Nanobody replacements at the surface of a Bradyrhizobium metallo-hydrolase

The surface this nanobody covers is made mostly of loops, with a helical stretch beside them, and it mixes nonpolar side chains with acidic and basic ones. It belongs to the target, an M20/M25/M40 family metallo-hydrolase from Bradyrhizobium. All structures and changes in binding here are computed, not measured.

Target sequence: MSSNPFDAAAILDGIRRWVEIESPTERPDQVNKLADLVASGYRELPATVERVAGRDGCGDHLAVRSSWGQEAPGILVLSHLDTVHPMGFIERLPFKIDGDVAFGPGIYDMKGGAYLAYHAFRQICADSARPPLGITQLYVSDEEIGSPTSRALIEAEGRKAKYVLVTEPAR

Starting nanobody, numbered sequentially along the chain: QVQLVESGGGLVRTGGSLRLSCAASGSTFSDYIFKWYRQAPGLQREWIATIMKGFPPDYASSVEGRFTGSRENEETVYLYLNNLEPEDTAVYYCEVYDESARRRYWGQGTQVTVSS

At the start, binder I33 and Y97 rest on target V84, while binder M52 and F55 together cover target P86, G88, F89 and R92. Salt bridges join binder K35 to target E26, binder R102 to target D109 and E168, and binder R104 to target E144. Each candidate makes replacements in the reference, meaning the best nanobody so far.

In this binder, F55Y+R102V is predicted to reduce binding. It adds a hydroxyl to the CDR2 ring lying on target G88, F89 and R92, and removes the CDR3 charge paired with target D109 and E168. Either could be costly, but the candidate has no reliable pose to show which.

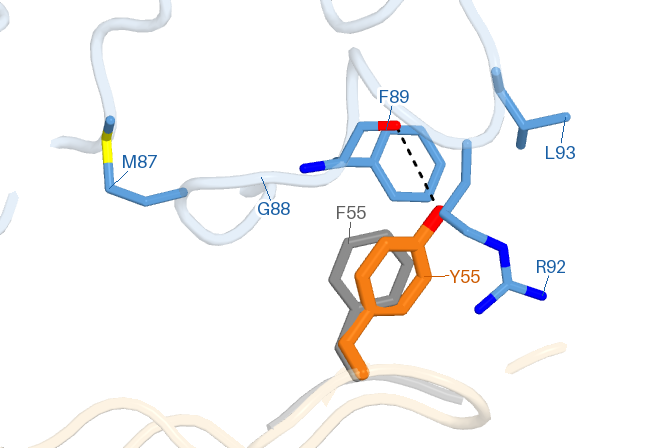
F55Y near target G88, F89 and R92, with the old side chain gray, the new one orange and target residues blue. The close-ups each come from a single predicted structure, whose polar contacts are dashed; a bond that most other predictions lack is treated as absent in the text.

By the model's reckoning, the T28V+M52V candidate is a stronger binder than the reference. Binder position 28, in CDR1, makes no lasting contact before or after. In CDR2, V52 keeps methionine's contacts with target P86 and F89, and binder I33 gains contacts with target H85, P86 and F89. The compact valine may let this patch sit closer, though its effect is not isolated. Both replacements enter the reference.

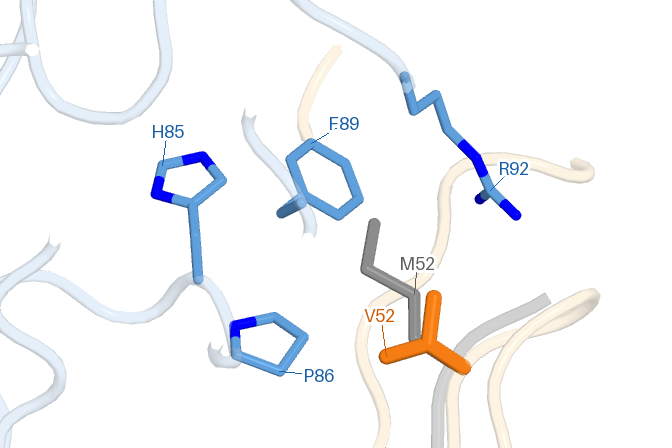
M52V beside target H85, P86, F89 and R92.

Relative to the reference, I33V+Y97D+R104L is predicted to strongly disfavor complex formation. No dependable pose emerges. Binder I33 is shortened where it meets target H85, P86 and F89, an acid replaces the ring on target V84, and leucine cannot keep the salt bridge to target E144. Packing and charge pairing probably both suffer.

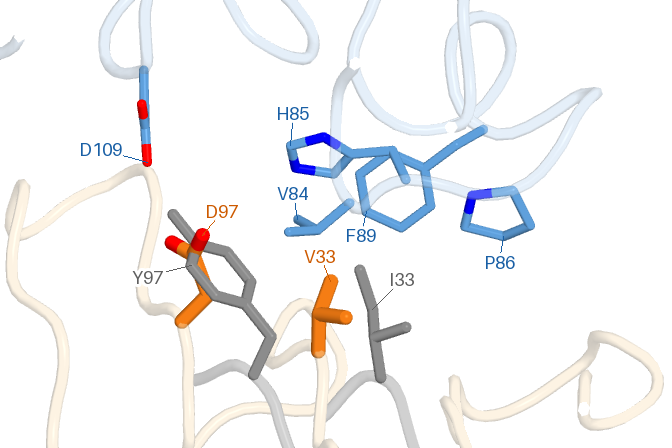
I33V and Y97D with target V84, H85, P86, F89 and D109.

In the K53D+E99S candidate, modelled recognition of the target is far poorer than in the reference. There, binder K53 has a backbone hydrogen bond with target R92, and binder E99 bonds to target H85 and touches L93. Serine may be too short for those contacts, but a backbone bond need not depend on lysine, and without a trustworthy pose the cause stays open.

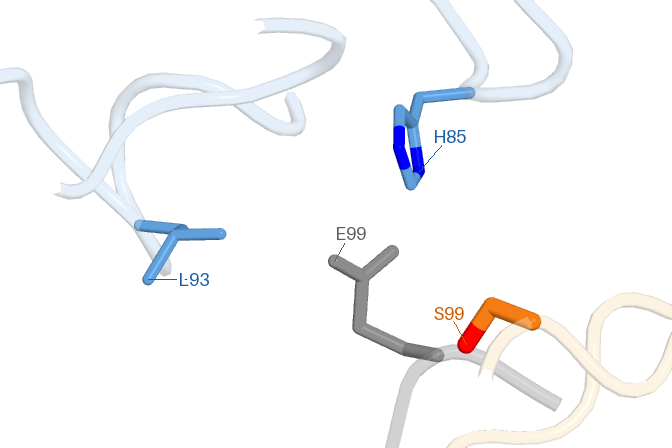
E99S beside target H85 and L93.

In this binder, T50R+V52D+F55E sharply reduces predicted binding. The reference uses T50 to hydrogen-bond with target E26, and these CDR2 residues together cover target P86, G88, F89 and R92. The candidate cannot be placed with confidence. Burying charges against a largely nonpolar patch is a plausible cost, since they must shed water to fit.

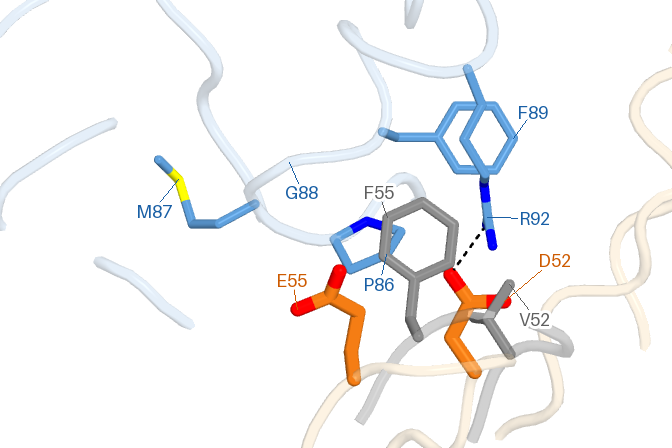
V52D and F55E with target P86, G88, F89 and R92.

By the model's reckoning, K53P+R102G makes a much weaker binder than the reference. Proline restricts the backbone where binder K53 bonds to target R92, and glycine removes the side chain that, in this reference, lies against target Y108. Altered loop shape or lost packing could be responsible, but the new pose is uncertain.

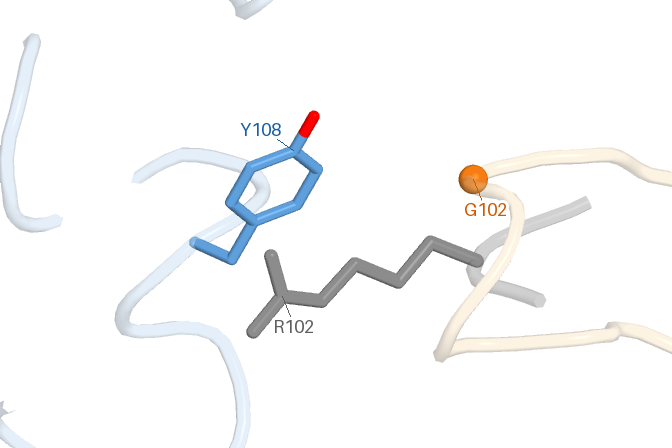
R102G near target Y108, with the candidate laid onto the reference pose.

Relative to the reference, I33V+T50I is computed to make complex formation much less favorable. Valine trims the binder's contact surface at target H85, P86 and F89, while isoleucine lacks the hydroxyl with which binder T50 can bond to target E26. No convincing pose remains, suggesting that even modest changes can upset this fit.

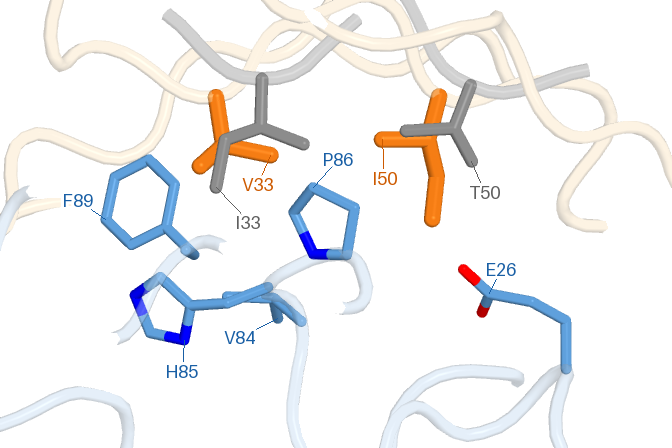
I33V and T50I among target E26, V84, H85, P86 and F89.

In the D58E+Y97L candidate, predicted recognition of the target is poorer than in the reference. Binder E58 loses aspartate's salt bridge to target R27 yet stays near the like charge of target E26. Binder L97 still touches target V84. Elsewhere, binder T50 loses its bond to target E26 and binder I33 leaves target P86. These losses apparently outweigh the gains, which include a salt bridge from binder R104 to target D109.

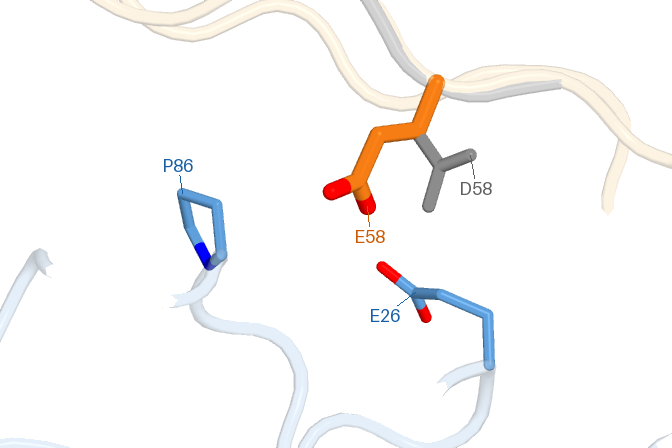
D58E near target E26 and P86, with the reference laid onto the candidate's pose.

In this binder, I33E+G54L+F55L is expected to reduce binding greatly. A charge replaces the isoleucine on target H85, P86 and F89, a bulky residue replaces a glycine that only grazes target R92, and binder position 55 loses its ring. Charge burial or loop strain would make sense, but with no settled pose none of the replacements can be singled out.

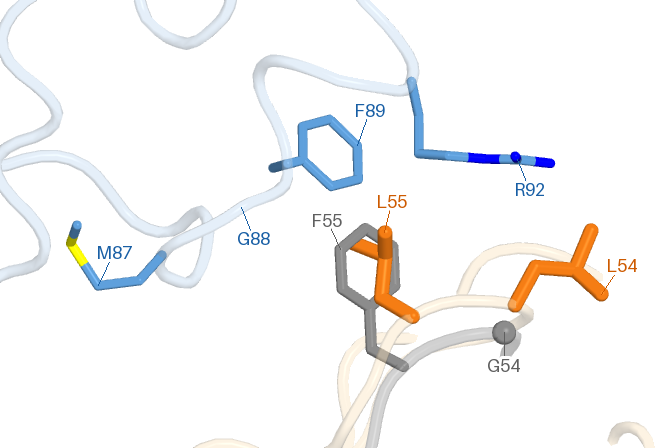
G54L and F55L beside target M87, G88, F89 and R92.

By the model's reckoning, the K35R+R104Y candidate binds more strongly than the reference. The pose shifts. Binder K35 pairs with target E26, whereas R35 takes over the salt bridge and backbone hydrogen bond to target E144 from binder R104, despite nearby target R171. Binder Y104 bonds to target D109 and lies against R171. Framework residues Q44 and W47 reach target R151 and I145 respectively, perhaps helping to offset binder I33 leaving target P86 and F89. This becomes the reference.

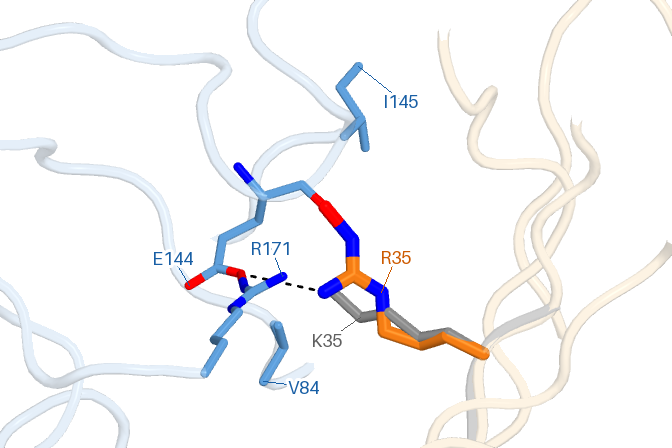
K35R with target V84, E144, I145 and R171, the earlier binder laid onto the new pose.

Relative to the reference, R35K+D58N+E99L seems, in the prediction, to strongly disfavor complex formation. It changes the arginine holding target E144, neutralizes an acid near target E26, and removes the hydrogen bond to target H85. With tyrosine at binder position 104, target E144 may be left without a partner, although no reliable pose confirms this.

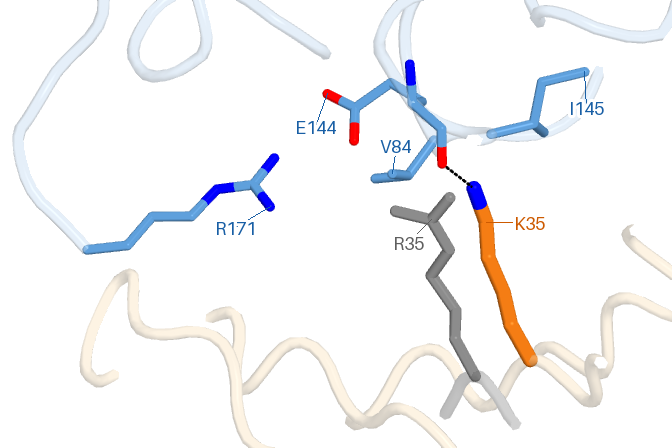
R35K near target V84, E144, I145 and R171.

In the I33L+F55Y candidate, computed recognition falls far below that of the reference. Leucine changes the branching against target V84 and H85, and tyrosine adds a polar tip near target P86, G88 and F89. The binder's placement becomes uncertain, so a shape mismatch is only an inference.

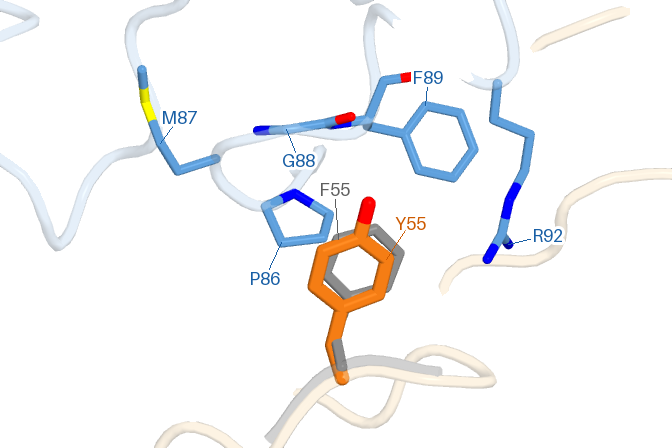
F55Y near target P86, G88 and F89, with the candidate laid onto the reference pose.

In this binder, S30D+R35K+R102G lowers predicted binding. Binder K35 returns to target E26 and the V84 backbone, giving up target E144. Binder G102 only brushes target Y108 and loses arginine's hydrogen bond to the backbone of target A102. Binder D30 gains a backbone bond with target R92, where serine has no steady contact, but this apparently does not compensate.

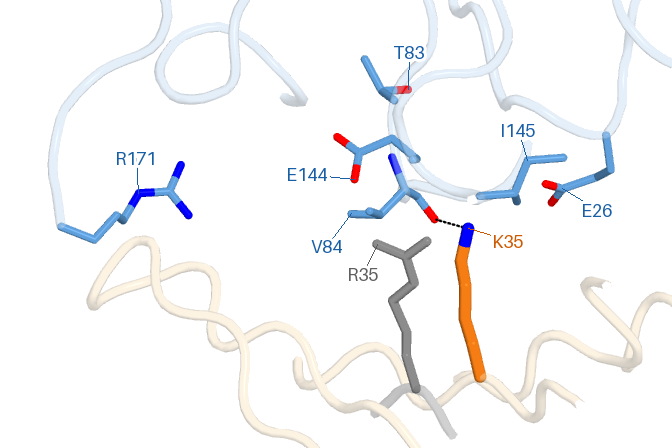
R35K among target E26, V84, E144 and R171.

By the model's reckoning, F55I+Y97L gives a weaker binder than the reference. Binder I55 still covers target P86, G88 and F89, while position 97 moves from target Y108 to V84. As the pose shifts, binder R35 gains a salt bridge to target E26 but loses its bond to the E144 backbone, and binder I33 leaves target H85. These mixed changes do not clearly explain the decline.

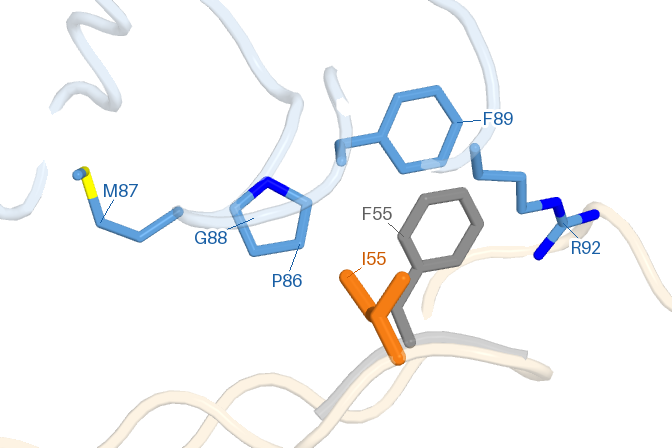
F55I near target P86, G88 and F89, with the reference laid onto the candidate's pose.

Relative to the reference, Y97T+R102K is predicted to disfavor complex formation heavily. Both original CDR3 residues lean on target Y108, and the arginine also bonds to the backbone of target A102. No firm pose results. Threonine offers less surface than tyrosine, and lysine keeps the charge but lacks arginine's flat, hydrogen-bonding end, so either may loosen this region.

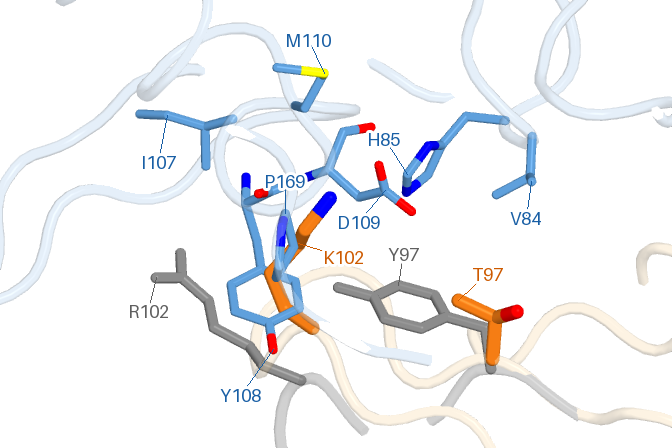
Y97T and R102K near target V84, Y108 and D109, with the candidate laid onto the reference pose.

In the F55L+E99L+Y104R candidate, predicted recognition of the target is greatly improved over the reference. The pose shifts, with binder L55 on target G88 and F89, and binder L99 trading glutamate's bond to target H85 for packing against F89. Restored binder R104 pairs with target E144, in place of tyrosine's contacts with target D109 and R171. Binder R35 turns to target E26 and the V84 backbone, and binder D31 forms a salt bridge with target R92. Both leucines also appear in much poorer candidates, so the benefit probably depends on the combination. All three replacements are kept.

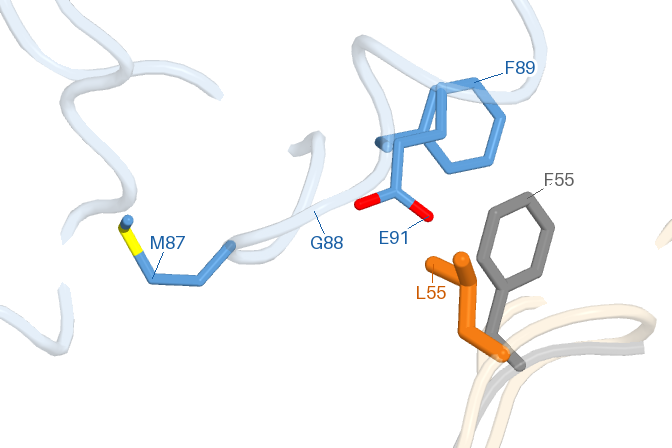
F55L with target M87, G88, F89 and E91, the earlier binder laid onto the new pose.

The best design overall is T28V+K35R+M52V+F55L+E99L, which has a confidently modelled interface and is predicted to bind far better than the start.

Final sequence: QVQLVESGGGLVRTGGSLRLSCAASGSVFSDYIFRWYRQAPGLQREWIATIVKGLPPDYASSVEGRFTGSRENEETVYLYLNNLEPEDTAVYYCEVYDLSARRRYWGQGTQVTVSS

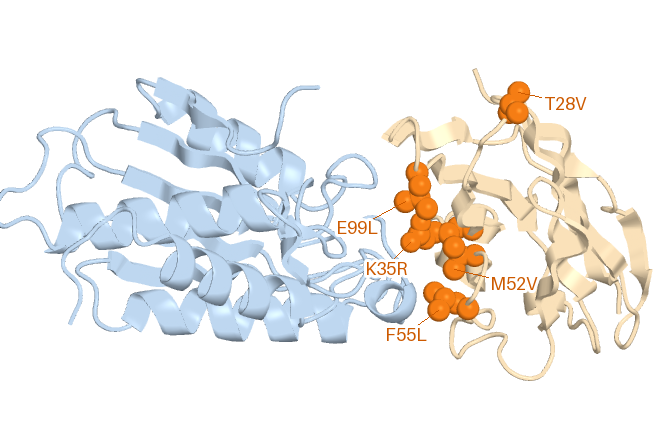
The final complex, with the target pale blue, the binder pale orange and side chains that differ from the start as orange spheres.

The predictions favor uncharged, closely fitting cover for target V84, P86, G88 and F89. In the binder, that means aromatic Y97, branched I33 and T50, and aliphatic V52, L55 and L99 around target F89. They also favor complementary charges around this patch: binder R35 for target E26, binder R104 for target E144, binder D58 for target R27 and binder D31 for target R92. Binder K53 adds a backbone bond with target R92, and binder R102 lies against target Y108.

The same predictions argue against new charges at binder positions 33, 50, 52, 55 and 97, and against leaving target E144 unpaired. Every candidate that replaces binder I33, T50, K53, D58, Y97 or R102 fares worse, even with a similar side chain. Because replacements always come in groups, these are residues to keep by default rather than individually proven requirements.